Minibinder variants against a cupin barrel protein

This site asks a binder to pair with an exposed strand and cover the nonpolar face of a nearby helix, while accommodating the acidic and basic side chains around it. The target is a Cupin 2 conserved barrel domain-containing protein from the Terrabacteria group.

Target sequence: MKLYEQHLFDGIGYQKLFHYNAWRVAILNYIDELDCDNITHFQAHLNTDEAFVLLEGEAIIFFLNEDQSIEAVSLQKNVVLNVKKGVYHNHTLSKDAKLLIIENEDTCDENSPHYELSLEQRAFIIKHKVG

Starting minibinder, 66 residues: NSVFNFKGKNPKQALAALVRMVAREAARAGLDPIEEVIEFLERLLPRATGEEREIVESLLAEWRSR

Structure prediction before any mutation:
């Protein structure tokens, strides 16, 4: 009988670590798509909230409001930020950033539609660099 | 937290407002506001196409002439 498991991920981008029943735990590290210059769309997860915890570095989460304005929220280290299901969002990370993520295990592209950003929305995003 | 409201603005008007914020923040940081706006617009240009590209190029021409 295995009593516990330990997970470390120092690679690039997103890595699922494990899941139990409905939820999974992952680490998100920097990848070039998370440079603010490279963000072209937001995503909404129709079947899950998504909890973020900033462990290292710096990160900003962007939210699409109902009036199509964009709200930028800087993550605070060790503070849990829970993105509600159906909310369009994306994030930019500093190169040394590491985030813990918890969400439903069945989260995938098929249940996570995209919102393509306009010119002015992208301009707002790239104004918010970190790191 | 910061928020930019695009409601009631055309794309060029909205982008012009953002670049003025970039200039103001650059000045507060002791940087050259014109150079910082030009760099900002140049970062936006690779993904701008069609009418969006024309808007960016128009603002670039304006700021380069300052």
């Amino acid at each position: 009988m295995k009593l516990y498991e330990q997970h470390l991920f120092d690679g690039i981008g997103y890595q699922k670590l494990f899941h139990y029943n409905a939820w999974r735990v992952a680490i998100l590290n920097y990848i070039d798509e998370l440079d603010c210059d490279n963000i072209t769309h937001f995503q909404a997860h129709l079947n899950t909230d998504e909890a973020f915890v900033l462990l290292e570095g710096e990160a900003i989460i962007f939210f699409l409001n109902e009036d199509q304005s964009i709200e930028a929220v800087s993550l605070q280290k060790n503070v849990v930020l829970n993105v509600k299901k159906g909310v369009y969002h994306n994030h930019t990370l500093s190169k040394d950033a590491k985030l813990l993520i918890i969400e439903n295990e069945d989260t995938c592209d098929e249940n996570s539609p995209h919102y393509e950003l306009s010119l002015e929305q992208r301009a707002f995003i790239i104004k918010h660099k970190v790191g | 937290n910061s928020v930019f409201n695009f409601k009631g603005k055309n794309p060029k008007q909205a982008l012009a407002a953002l670049v003025r914020m970039v200039a103001r923040e650059a000045a507060r940081a002791g940087l050259d506001p014109i150079e910082e706006v030009i760099e900002f617009l140049e970062r936006l240009l690779p993904r701008a196409t069609g009418e969006e590209r024309e808007i960016v190029e128009s603002l670039l021409a304006e700021w380069r002439s300052r």

All structures and binding changes here are computed predictions, not laboratory measurements. Each candidate mutates the reference, meaning the best binder so far, and is compared with it.

1. L44V shortens a leucine in binder helix 2 that rests on target A123 and I126. Once it is introduced, the predicted interaction weakens sharply. No reliable pose emerges. With these neighbours, valine may leave too much space against the target helix.

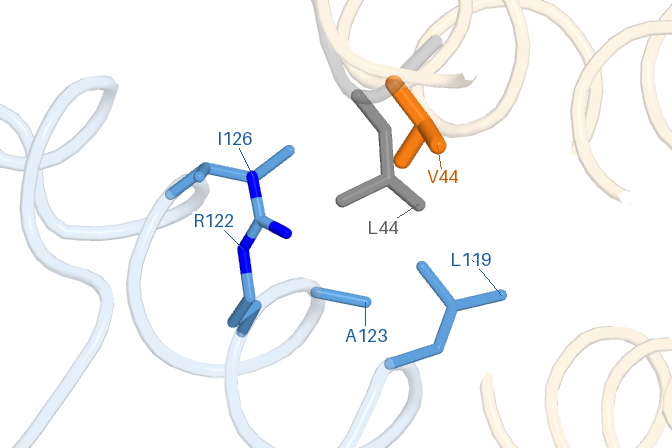
L44V near target L119, R122, A123 and I126, with the old side chain gray, the new one orange and target residues blue. The close-ups each come from a single predicted structure, whose polar contacts are dashed; the discussion ignores those that don't recur across predictions.

2. R43H replaces a helix 2 arginine that forms a salt bridge with target D37, lies against I126, hydrogen-bonds to its backbone and sits near K129. It would seem to leave predicted affinity far lower. The binder's placement is uncertain, but histidine, shorter and mostly neutral, probably cannot keep both polar links.

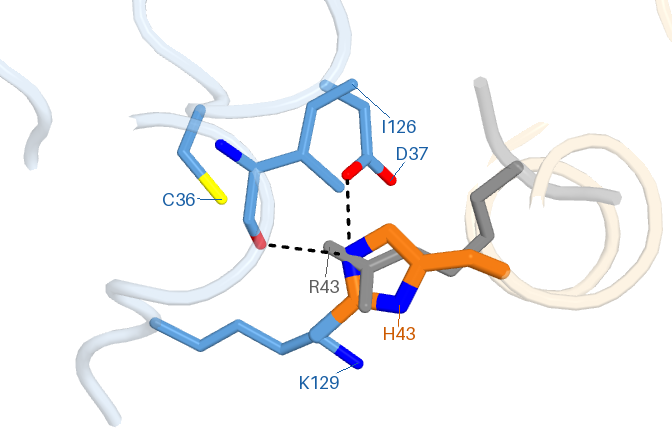
R43H near target C36, D37, I126 and K129.

3. L15W enlarges a helix 1 leucine that only grazes target L119 and A123. For this candidate, modelled association is strongly disfavored relative to the reference. No dependable complex results. The indole may crowd the interface or the binder's own core.

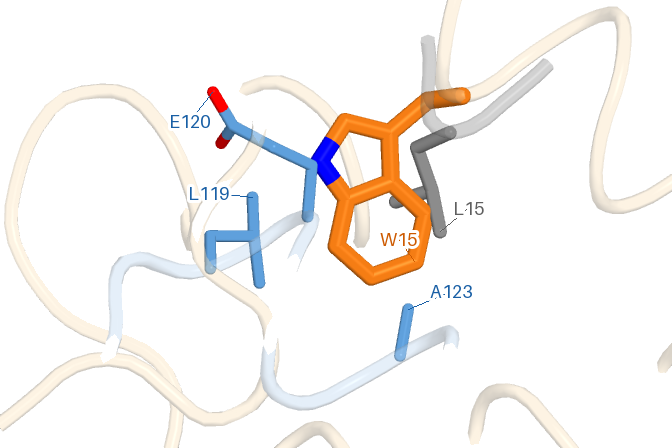
L15W overlaid on the reference pose, near target L119, E120 and A123.

4. P11N replaces a helix 1 proline that leans on target E120. If it is made, binding is predicted to be much poorer. The new contacts are unclear. Proline's rigid ring may both shape the start of the helix and supply a compact packing surface.

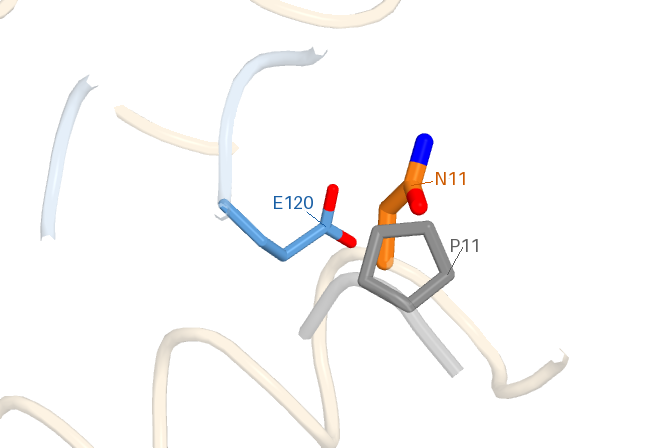
P11N beside target E120.

5. L44W puts a large aromatic in place of the leucine on target A123 and I126. In models of the complex, it binds far less favorably than the reference and has no trustworthy pose. Taken with L44V, this suggests a space sensitive to side-chain size and shape.

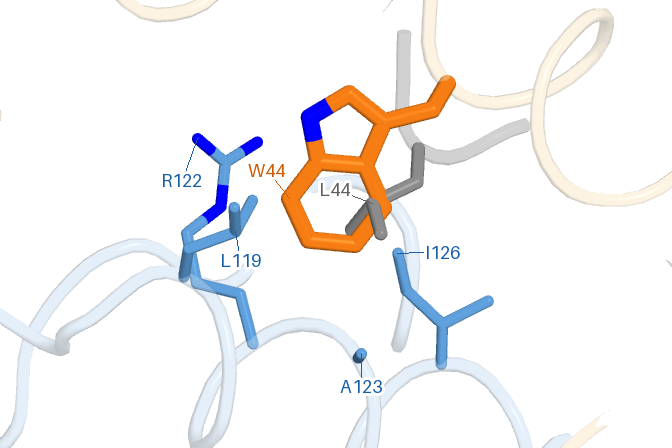
L44W near target L119, R122, A123 and I126.

6. R43E reverses the charge of the arginine linked to target D37 and I126. With this mutation, interaction is expected to be strongly disfavored. The pose is unresolved. Glutamate probably repels D37 and cannot donate the backbone hydrogen bond, and nearby target K129 apparently does not compensate.

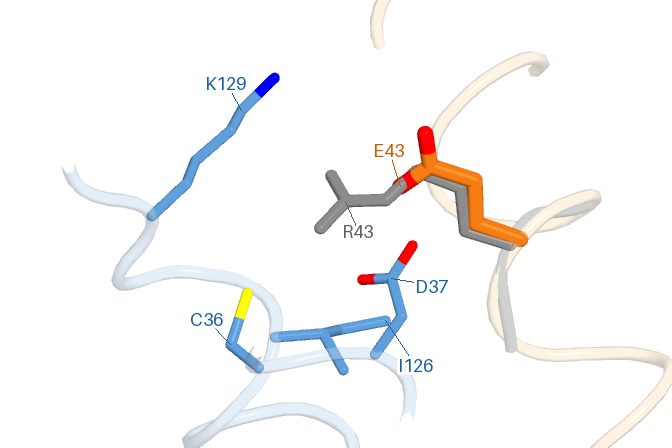
R43E overlaid on the reference pose, near target C36, D37, I126 and K129.

7. V3T swaps a methyl for a hydroxyl in the binder's strand, where valine contacts target E71. Once it is introduced, the predicted interaction strengthens, and this candidate becomes the reference. T3 only brushes target N65, S69, I70, E71 and F124, while binder F6 loses contact with F124. Threonine may keep the strand-favoring branched shape while better suiting polar surroundings.

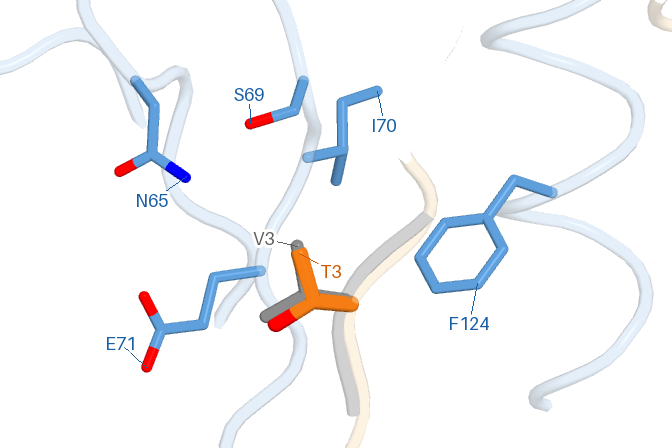
V3T near target N65, S69, I70, E71 and F124.

8. A26G removes a helix 1 methyl group that has no persistent target contact. It would seem to leave predicted affinity much lower. There is no reliable pose, and contacts do not explain the drop. Glycine's flexibility may destabilize the helix in this sequence context.

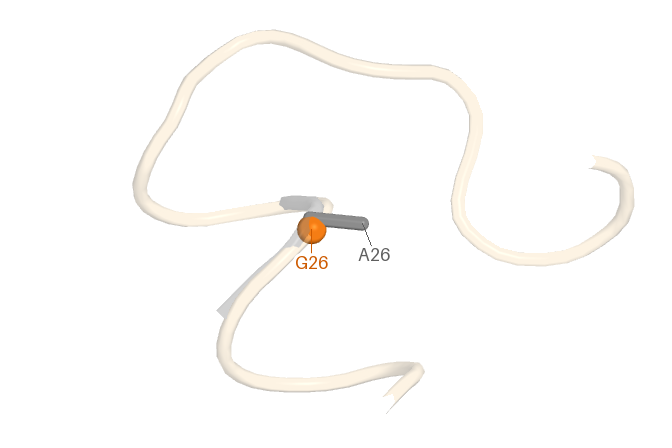
A26G overlaid on the reference pose, with no target residue close enough to draw.

9. P11D, A14E and R43V come together. In helix 1, P11 now grazes target E120 and A14 rests against it, while binder R43 holds target D37 and I126. For the binder carrying all three, computed association is strongly disfavored, with no clear placement. Two acids near E120 and the loss of the salt bridge are plausible causes that cannot be separated.

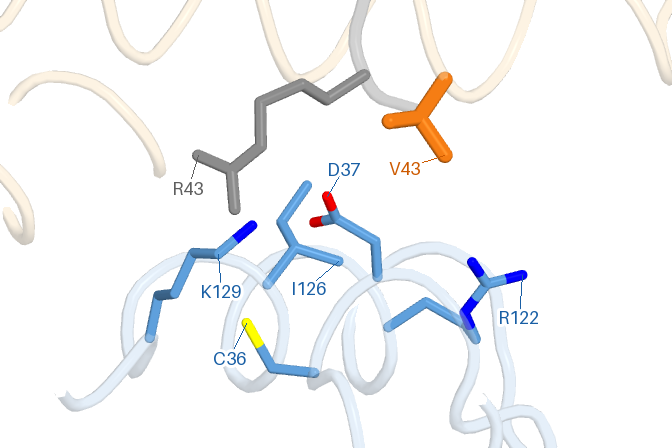
R43V near target C36, D37, R122, I126 and K129.

10. N10T changes a loop residue just before helix 1 that makes no lasting target contact. If it is made, binding is predicted to be better, so the mutation is carried forward. T10 makes no lasting contact either, leaving the gain unexplained by the interface. An effect on the loop or the start of the helix is possible.

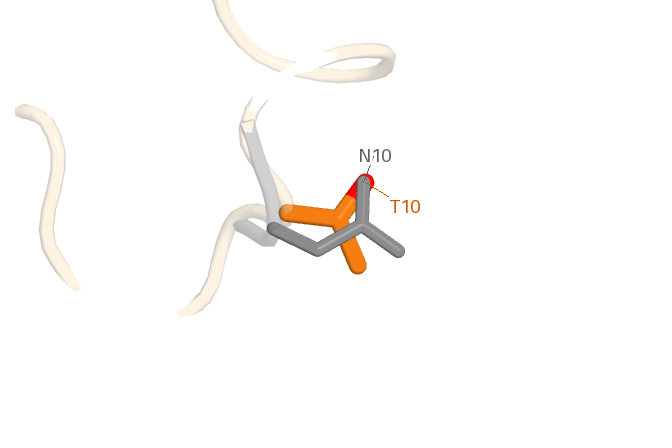
N10T, with no target residue close enough to draw.

11. A26G, F40W and L44V are combined. Binder A26 lies off the interface. In helix 2, F40 covers target A123, I126 and K127, and L44 now touches target L119, R122, A123 and I126. In models, this candidate binds more favorably than the reference and replaces it. W40 keeps the phenylalanine's contacts and adds a hydrogen bond to the A123 backbone, while V44 retains A123 and I126. Binder M21, R47 and A48 gain packing against target K127, D37 and L119, respectively, and binder F6, L18 and R47 lose it against target S69, K127 and T40. A26G and L44V each fare badly alone in earlier references, so context matters. The larger W40 may complement the smaller V44, but no single mutation can take the credit.

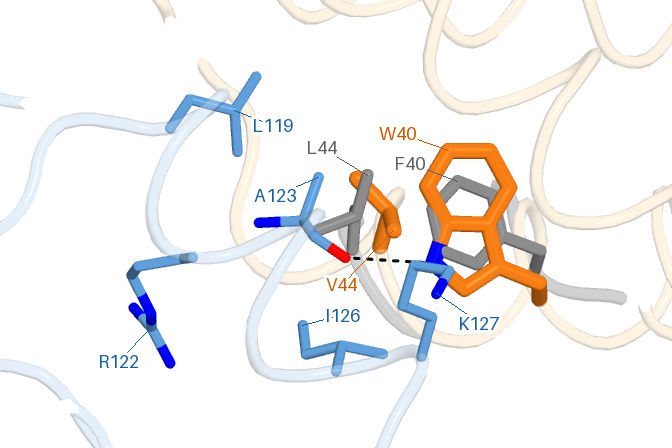
F40W and L44V near target L119, R122, A123, I126 and K127.

12. S2V replaces a strand serine that pairs backbone to backbone with target A72 and hydrogen-bonds to H128. With this mutation, interaction is expected to be heavily disfavored. The new contacts cannot be assigned. Valine lacks the hydroxyl that probably engages H128, and its bulk may disturb strand pairing.

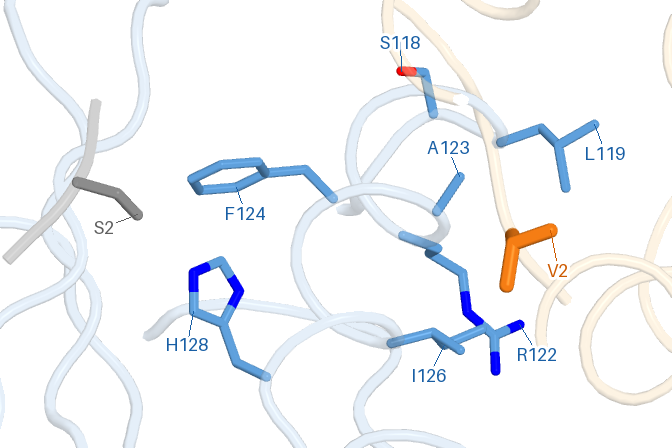
S2V overlaid on the reference pose, with target residues including F124, I126 and H128.

13. T3I, F6L and E52D alter three regions. Strand residue T3 brushes target S69, I70, E71 and F124, and loop residue F6 lies on target I70, E120 and Q121. In helix 3, E52 touches target L119 near the like-charged E120. Once these mutations are introduced, the predicted interaction weakens greatly, leaving no credible pose. The lost hydroxyl, the lost aromatic ring or the shorter acid could each contribute.

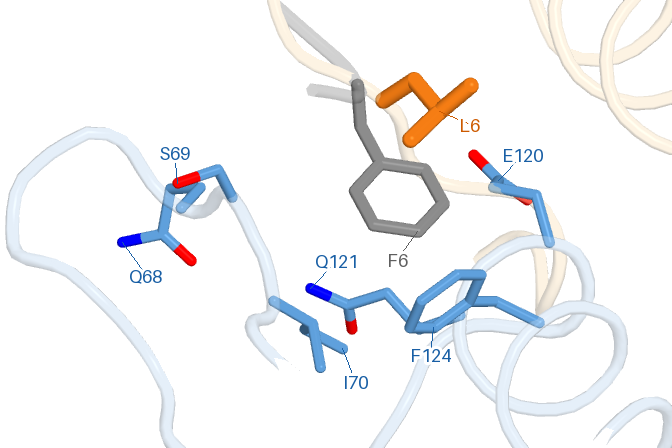
F6L overlaid on the reference pose, with target residues including I70, E120 and Q121.

14. P11F, W40F and R43N replace the proline on target E120, the tryptophan on target A123, I126 and K127, and the arginine on target D37 and I126. Together they would seem to leave predicted affinity far lower. The geometry is uncertain. The loss fits the earlier sensitivity of binder positions 11 and 43, and phenylalanine lacks the indole's hydrogen-bond donor, but their shares are unknown.

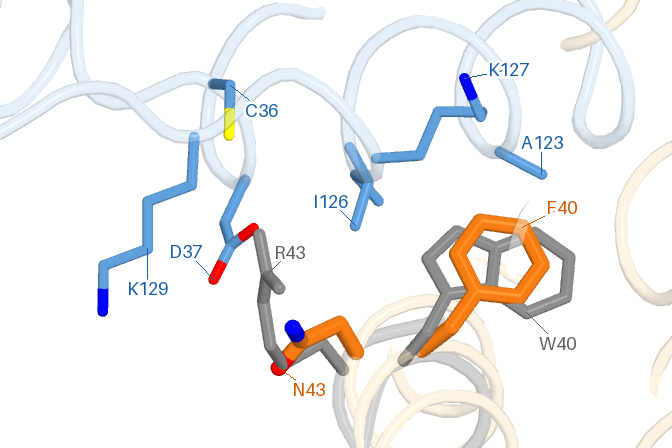
R43N and W40F overlaid on the reference pose, with target residues including D37, A123, I126 and K127.

15. L18P replaces a helix 1 leucine seated on target A123 and F124. For this candidate, modelled association is strongly disfavored relative to the reference. No convincing complex forms. Proline in mid-helix probably distorts the backbone as well as removing nonpolar contact.

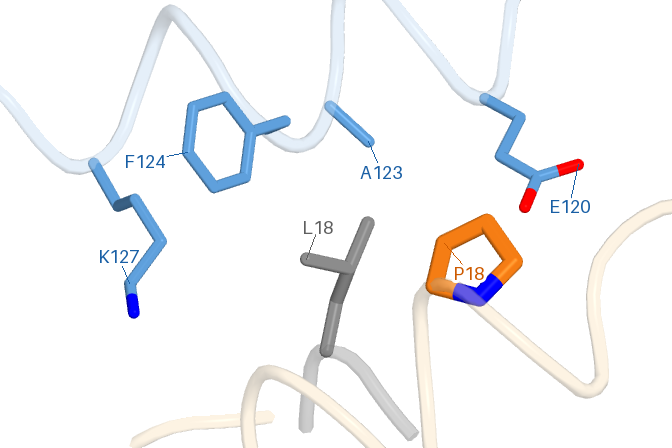
L18P near target E120, A123, F124 and K127.

16. E25R reverses the charge of a helix 1 glutamate that forms a salt bridge with target K127. If it is made, binding is predicted to be much poorer. The pose is undetermined, but an attraction has probably become a repulsion.

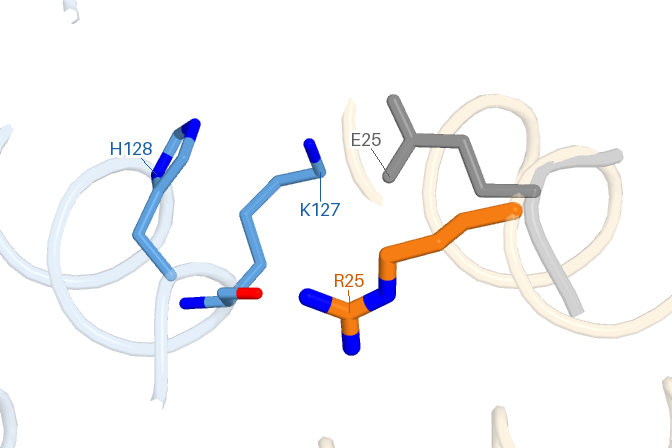
E25R overlaid on the reference pose, near target K127 and H128.

The best design is candidate 11, carrying V3T, N10T, A26G, F40W and L44V. Its predicted binding is far better than that of the start, and its interface is modelled with confidence.

Final sequence: NSTFNFKGKTPKQALAALVRMVAREGARAGLDPIEEVIEWLERVLPRATGEEREIVESLLAEWRSR

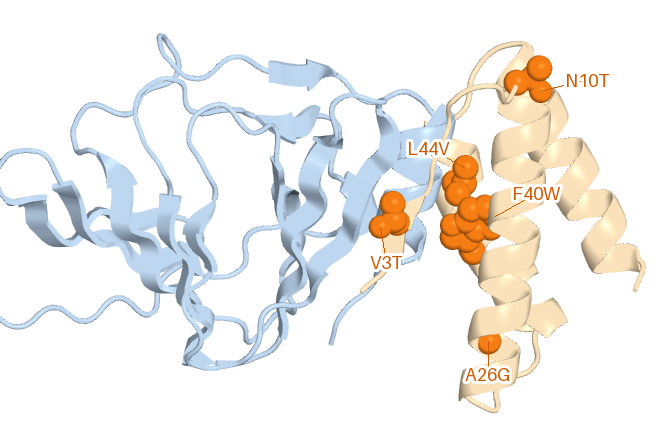
The whole final complex, with the target pale blue, the binder pale orange and side chains that differ from the start as orange spheres.

The predictions favor a short binder strand whose S2 and F4 pair with the backbone of target A72 and I70. Serine at position 2 also reaches target H128, and threonine is preferred to valine at position 3. Away from the interface, threonine is preferred to asparagine at position 10.

Against the target helix, they favor closely fitted nonpolar groups: compact P11 and A14 on target E120, L18 on target A123 and F124, and W40 with V44 on target A123 and I126. That last pair is supported only as a set with G26. Around this patch they favor complementary charges, with binder E25 facing target K127 and binder R43 reaching both target D37 and the I126 backbone.

The predictions argue against reversing those charges, shortening R43, replacing P11, or placing valine at position 2, tryptophan at 15 or 44, or proline at 18. They also disfavor L44V or A26G alone, so each side chain is best judged together with the rest of the binder.